Substitutions in a minibinder against a YukD family protein

The target was a YukD family type VII secretion protein from Bacillota: MDERVLVEVYVPAAGKYLEILLPVQAQLRSLHIYVAQLLEQTWGLKENSLADCCWYLEQQDILPNFQLTVQEAGIRNGERIVLL

The starting design was a helical minibinder of 93 residues: SLLRRALDLFIHVFRILARMVARAGDQELLDIYEEIESTIDQFRDVVDQVEEAVAEGAPESKIESLTEEAYSLARQIRDLIQRAVKLYERLMQ

The predicted pose of the binder on its target:
């Protein structure tokens, strides 16, 4: 059973966002690879243009450690993740 | 405005970076941090100029030029933040 949270991923450089379901047990490092590629493909961005972005959790006002899982980082439904 | 919201975002991140710099005690990270501070100051000044130009009814070409300068500074700030975070992660491995 794979619990998930619905988050909003906002990319200021593109001026766009997408709502994405994240498995709570997934590591942020692995998710970033997936999310970056998904957004690049969805928005027609240059390959790897988001690869070096870091995550800012706007409601929590933190830059989470990428080794944490979604659950360990305290990411819940409605979290707004800003890719910098 | 989008520019003012971006400024607020950068100031929040800057405060987080201050704690990272203090924890790491690394000169290269401190240098990046100081460059971020300087670039945010420039960005704030340009955002203020955009808002003033709009309020005074300045020509659209002037407003557009200032807005483009603001976007360029915002890109620089994001690049610097990315470099700082990557360096910090290496230092704290």
């Amino acid at each position: 059973m794979d619990e998930r949270v619905l988050v909003e991923v906002y990319v200021p450089a593109a001026g766009k966002y997408l709502e994405i379901l994240l498995p709570v047990q997934a590591q942020l490092r692995s998710l970033h690879i997936y999310v970056a590629q998904l957004l690049e493909q969805t928005w027609g961005l240059k390959e790897n243009s988001l690869a070096d972005c870091c995550w800012y959790l706007e409601q929590q006002d933190i830059l989470p450690n990428f080794q944490l899982t979604v659950q360990e980082a305290g990411i819940r439904n409605g979290e707004r993740i800003v890719l910098l | 405005s989008l520019l003012r919201r971006a400024l607020d975002l950068f100031i929040h991140v800057f405060r987080i970076l201050a704690r990272m710099v203090a924890r790491a005690g690394d000169q290269e990270l401190l240098d990046i941090y100081e460059e971020i501070e300087s670039t945010i100051d420039q960005f704030r000044d340009v955002v203020d100029q955009v808002e003033e130009a709009v309020a005074e009814g300045a020509p659209e070409s002037k407003i557009e030029s200032l807005t483009e300068e603001a976007y360029s500074l915002a890109r620089q700030i994001r690049d610097l933040i990315q470099r700082a975070v990557k360096l910090y992660e290496r230092l704290m491995q």

The binder met the target with its first and third helices. In helix 1, Leu9, Val13 and Ile16 covered a largely hydrophobic patch around the target's strand residues Tyr56, Val82 and Leu84. In helix 3, Arg78, Gln82 and Lys86 reached target Ala13, Leu84 and Asp52, respectively. All structures and binding effects were computed rather than measured. Each candidate was built from and compared with the working design, meaning the best design so far.

1. L9I/I16M/R78Y/I81E altered both contact helices. Binder Leu9 had rested on target Tyr56 and Val82, Ile16 on Tyr56 and the Asp61–Leu63 loop, and Arg78 on Ala13, while Ile81 grazed Cys54 and Leu84. Our calculations indicated that the set disfavored complex formation. No reliable binding mode emerged. Placing Glu81 beside nonpolar target residues may have been costly, but its effect was not isolated.

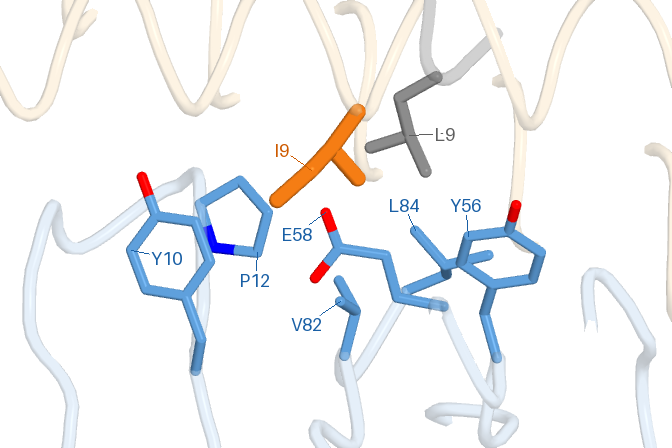
L9I near target Tyr56 and Val82, with the old side chain in gray, the new one in orange and target residues in blue. Throughout, dashed lines are the polar contacts of just the one model drawn; some don't hold up in repeat predictions, and the text doesn't count them.

2. R5A removed a helix 1 arginine that lay close to the similarly charged Arg80 of the target. The variant was predicted to bind less favorably than the working design. Its position on the target was uncertain. Relieving charge repulsion would ordinarily help, so the starting contacts did not explain the loss.

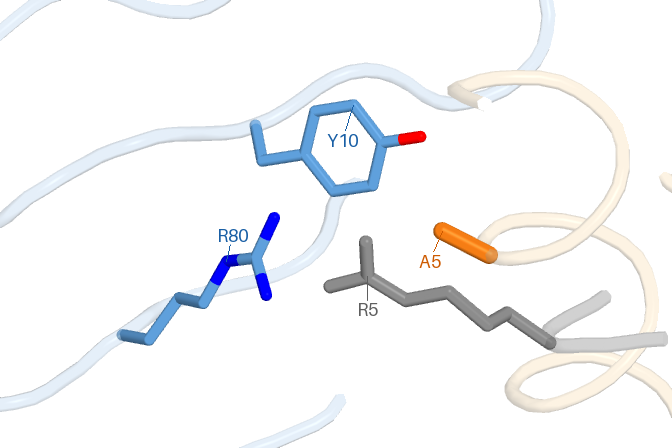
R5A with target Tyr10 and Arg80.

3. R78I put a branched hydrophobic residue in helix 3, where arginine had leaned against target Ala13. Compared with the working design, this binder showed essentially no change in predicted affinity. Ile78 touched target Leu84 instead, perhaps trading one contact for another of similar value. The substitution was not kept.

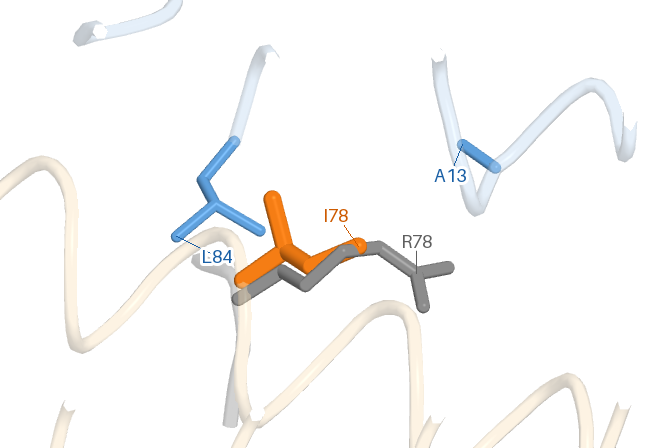
R78I with target Ala13 and Leu84.

4. R5P replaced the binder arginine near target Arg80 with proline. With this swap, the candidate was predicted to bind much like the working design, which stayed in place. Pro5 made no lasting target contact. Alanine and proline both remove the charge, so their different outcomes may have reflected backbone shape near the start of the helix.

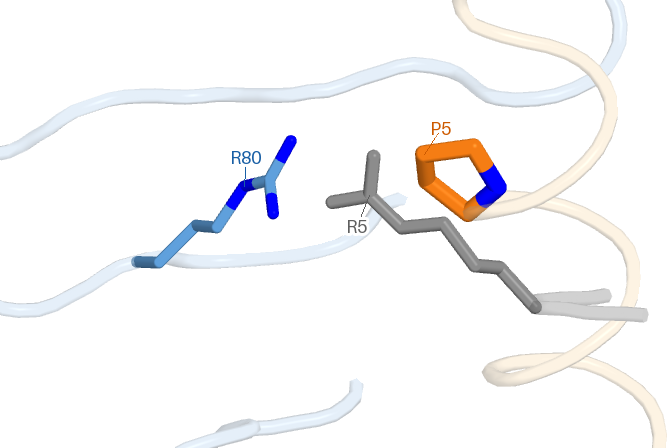
R5P with target Arg80.

5. Q82E changed a helix 3 glutamine that lay against target Leu84 and hydrogen-bonded to its backbone. The substitution made for a far worse binder in the calculations, with no dependable placement. Glutamate has nearly the same shape, but it lacks the amide's hydrogen bond donor and would bring negative charge near target Asp52. Either could have mattered.

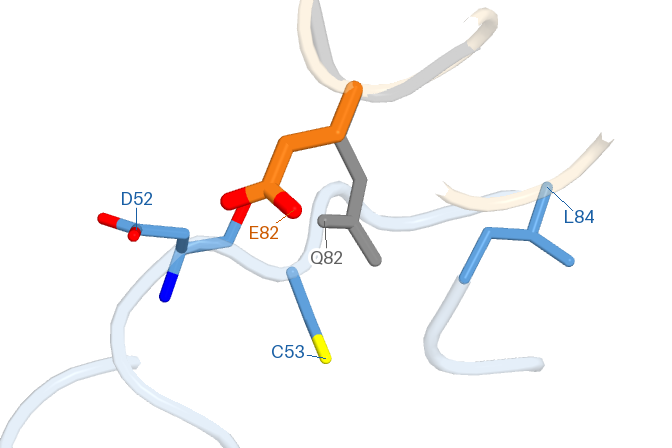
Q82E overlaid on the working design's pose, with target Asp52, Cys53 and Leu84.

6. I16L/L17E/R78M/Q82E changed two residues in each contact helix. Binder Ile16 had touched target Tyr56 and the Asp61–Leu63 loop, Leu17 had brushed Leu63, Arg78 had met Ala13, and Gln82 had bonded to Leu84. The set was predicted to be strongly affinity-reducing, and its contacts could not be assigned. Q82E alone had been similarly damaging, so little could be learned about the others.

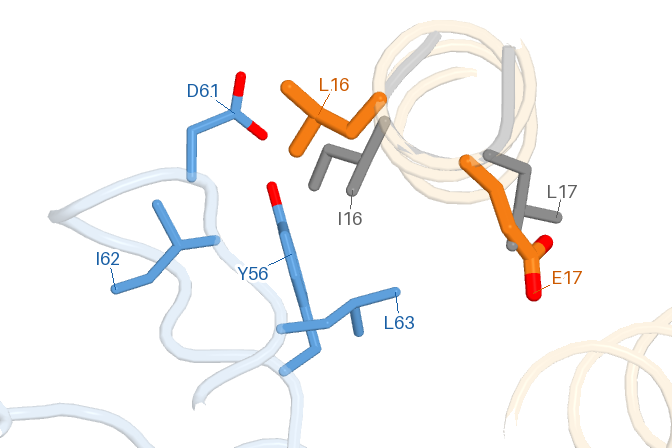
I16L/L17E overlaid on the working design's pose, with target Tyr56, Asp61, Ile62 and Leu63.

7. K86V replaced the helix 3 lysine that lay against target Asp52 and formed a salt bridge with it. Our calculations indicated that this disfavored association with the target. The complex had no well-defined arrangement. Valine is short and uncharged, making loss of the salt bridge a likely cause.

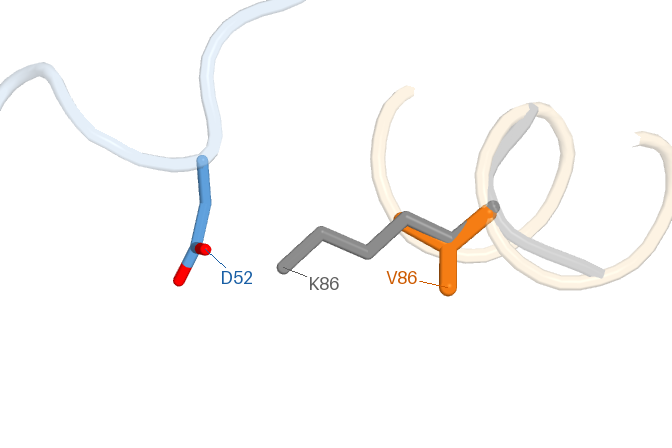
K86V overlaid on the working design's pose, with target Asp52.

8. V85T altered a helix 3 residue in light contact with target Cys54 and Leu63. The variant was computed to bind less favorably than the working design and could not be placed reliably. Threonine exchanges a methyl group for a hydroxyl at almost constant size, so the loss might have reflected added polarity or a less stable helix.

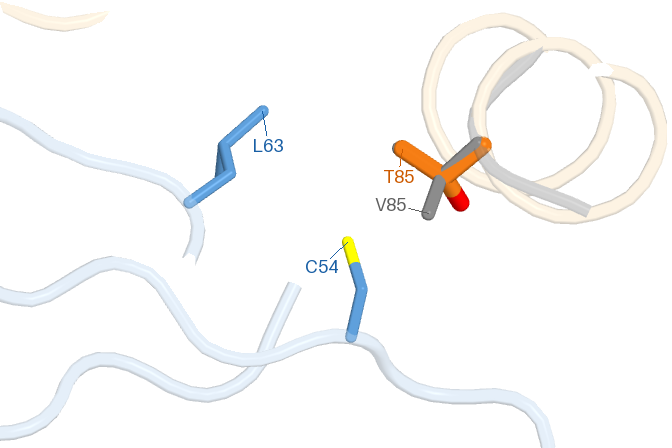
V85T overlaid on the working design's pose, with target Cys54 and Leu63.

9. Q82M put a flexible, nonpolar side chain in place of the glutamine bonded to target Leu84. Relative to the working design, the binder showed a loss of predicted affinity. Its new contacts were uncertain. Methionine can pack against leucine, but presumably could not make up for the hydrogen bond.

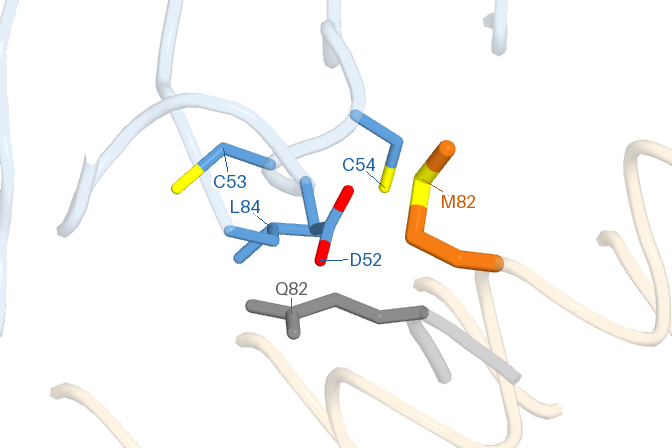
Q82M with target Asp52, Cys53, Cys54 and Leu84.

10. R5I/V13T/I16M/L17Y reworked helix 1. Binder Arg5 had been near target Arg80, Val13 against Tyr56 and Leu84, Ile16 against Tyr56 and the Asp61–Leu63 loop, and Leu17 just within reach of Leu63. The combination made for a much worse predicted binder, without a trustworthy bound structure. Changes in shape and polarity may have disturbed the hydrophobic face, though no single substitution could be blamed.

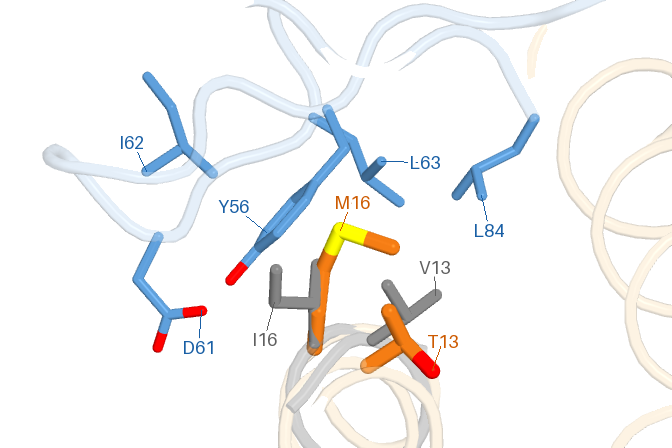
V13T/I16M overlaid on the working design's pose, with target Tyr56, Leu63 and Leu84.

11. M20A/R78Y/Q82W/K86R shortened binder Met20, which had skimmed target Leu63, and replaced the helix 3 partners of target Ala13, Leu84 and Asp52. With these swaps, the design ended up a far weaker binder in the model. No clear binding mode was found. Arginine preserved the charge at position 86, but the bulky aromatics may have fitted poorly, and the Gln82 amide was gone.

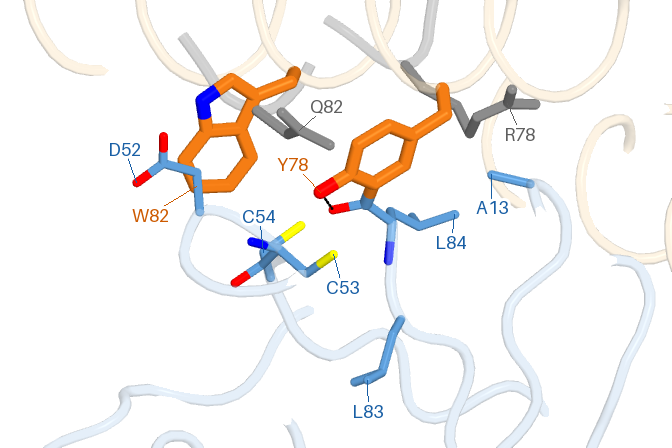
R78Y/Q82W with target Ala13, Asp52 and Leu84.

12. Q82K introduced a positive charge where the binder's glutamine had bonded to the backbone of target Leu84. The calculations classed it as affinity-reducing and left its contacts unresolved. Lysine can donate hydrogen bonds, yet acidic, nonpolar and basic replacements had now all fallen short. This suggested that glutamine's particular reach and neutral amide mattered.

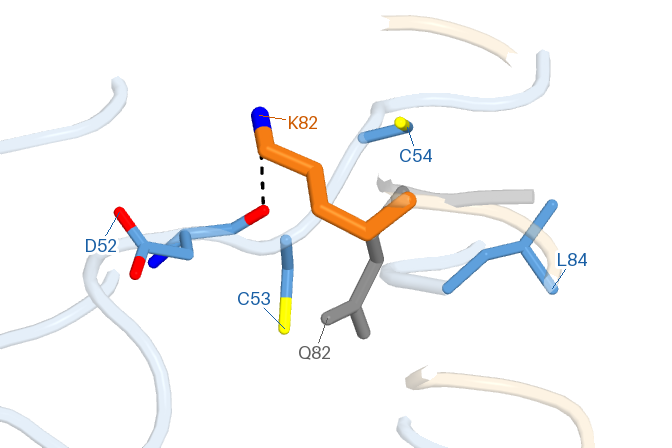
Q82K with target Asp52, Cys53, Cys54 and Leu84.

13. K86N placed a short amide where lysine had paired with target Asp52. Our calculations indicated that it disfavored complex formation. The binder's orientation was uncertain. Together with K86V, this suggested that the position needed length and positive charge, and that polarity alone was insufficient.

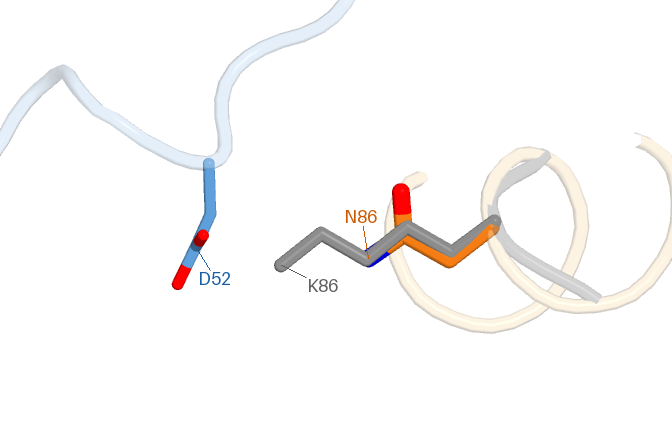
K86N overlaid on the working design's pose, with target Asp52.

14. L9M/R78M/Q82R/K86D replaced the binder leucine on target Tyr56 and Val82, along with the partners of target Ala13, Leu84 and Asp52. In simulations, this variant was predicted to bind less favorably than the working design. No dependable complex was obtained. Losing Gln82 and setting an acid opposite target Asp52 were both plausible causes.

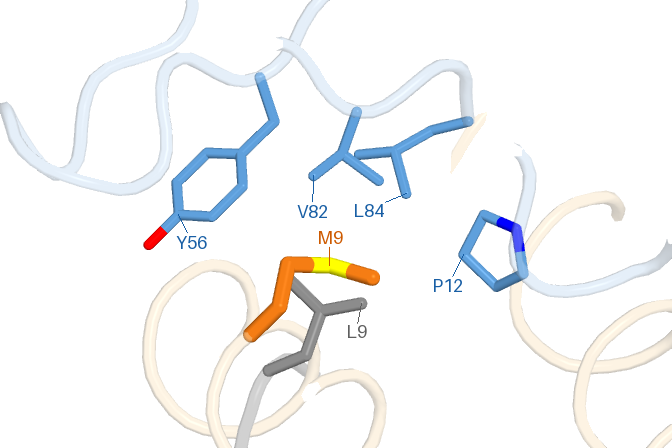
L9M with target Pro12, Tyr56, Val82 and Leu84.

15. E89A removed a glutamate late in helix 3 that had no persistent target contact. Compared with the working design, the binder showed a large gain in predicted affinity, and it became the new working design. Ala89 also made no regular contact, but binder Ala6 now touched target Pro12. Local contacts did not explain the gain. Alanine may have stabilized the helix or eased longer-range repulsion from acidic target residues.

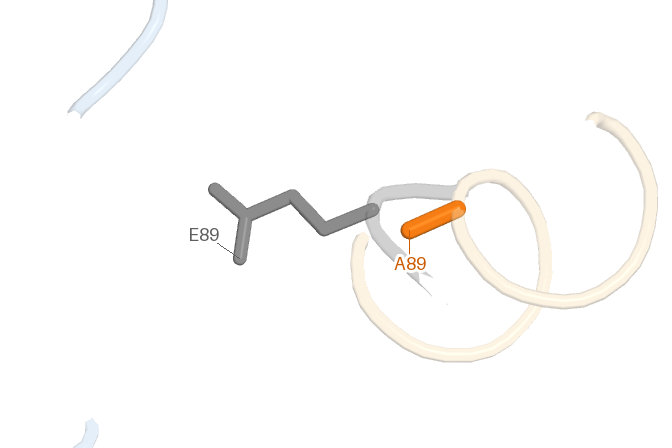
E89A, with no target residue close enough to be drawn.

16. R78Q replaced an arginine that, in the new working design, lay against both target Ala13 and Leu84. With glutamine swapped in, the design ended up a far stronger predicted binder, and the substitution was carried forward alongside E89A. Gln78 kept both contacts. A shorter, neutral amide may have suited this nonpolar spot. Charge removal alone was a doubtful explanation, since isoleucine had made little difference, although that comparison preceded E89A.

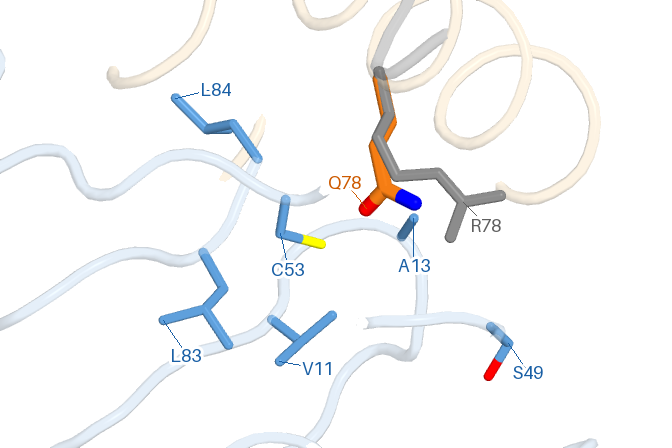
R78Q with target Val11, Ala13, Leu83 and Leu84.

17. L9I/I11E/A18G/E34L changed binder Leu9, which now touched target Tyr10, Tyr56, Glu58 and Val82, plus three residues in helices 1 and 2 without sustained target contacts. The set made for a better predicted binder and became the working design. Ile9 kept the same partners, and the other three stayed off the interface. Binder Ala6 and Ala74 lost contacts with target Pro12 and Ala13, respectively, while binder Asp8 approached the similarly charged target Glu58. These shifts did not explain the gain. Isoleucine may have fitted better, but L9I was never tested alone and had also appeared in candidate 1.

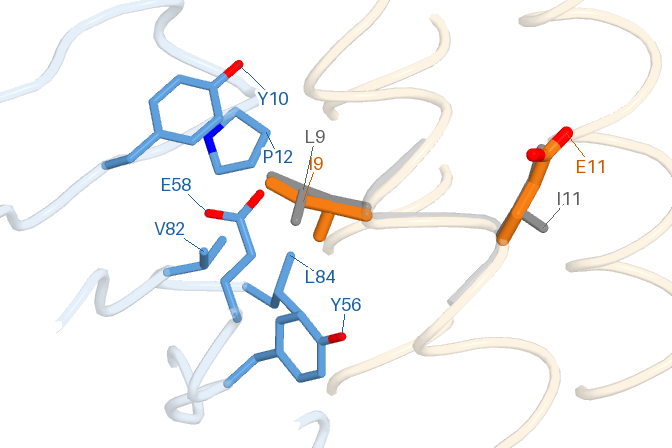
L9I/I11E with target Tyr10, Tyr56, Glu58 and Val82.

18. H12R/F14L/A55E/K62E changed binder His12, which lightly touched target Tyr56 and Asp61 from helix 1, and one noncontacting residue in each helix. The set was predicted to be about affinity-neutral and was not kept. Arg12 made the same glancing contacts and the others gained none, suggesting that these positions were peripheral, although opposing effects could have cancelled.

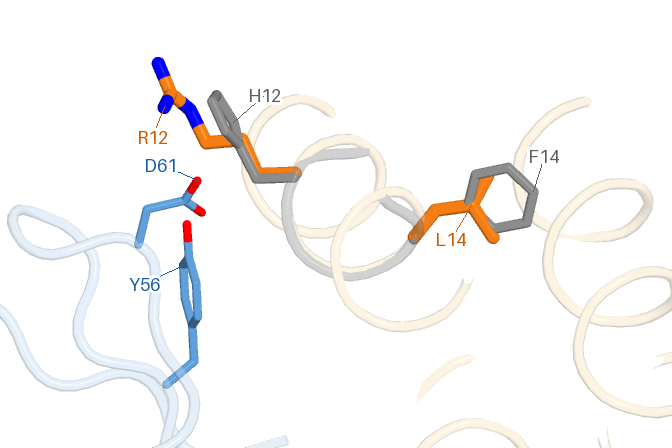
H12R/F14L with target Tyr56 and Asp61.

The best design overall was candidate 17, which carried L9I/I11E/A18G/E34L/R78Q/E89A. It had a confidently modelled interface and was predicted to bind far better than the start.

Its sequence was: SLLRRALDIFEHVFRILGRMVARAGDQELLDIYLEIESTIDQFRDVVDQVEEAVAEGAPESKIESLTEEAYSLARQIQDLIQRAVKLYARLMQ

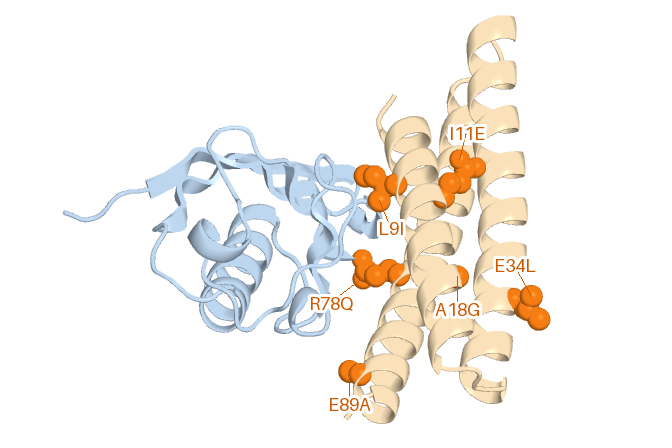
The final complex, with the target in pale blue, the binder in pale orange and side chains that differ from the start as orange spheres.

For this target, the predictions favored a hydrophobic face on helix 1. Binder Ile9, Val13 and Ile16 gathered around target Tyr56, Ile16 also reached the Asp61–Leu63 loop, and Phe10 covered target Pro12 and Leu84. Binder Leu2 rested against target Tyr10, Gly15 and Tyr17, making a backbone hydrogen bond to Tyr10. Binder Arg5 formed salt bridges with target Glu8 and Glu58 in the final complex despite nearby Arg80, though proline had been tolerated in the starting design.

On helix 3, the predictions favored glutamine at 78 against target Ala13 and Leu84, glutamine at 82 to bond with the Leu84 backbone, and lysine at 86 to pair with target Asp52. Binder Tyr71 added a contact with target Gly15. Valine was preferred to threonine at 85, and alanine to glutamate at 89, even without a direct contact there. The calculations argued against replacing Gln82, removing the charge at 86 or trimming Arg5 to alanine. More tentatively, because the evidence came from combined substitutions, they also argued against adding polar residues to the hydrophobic face.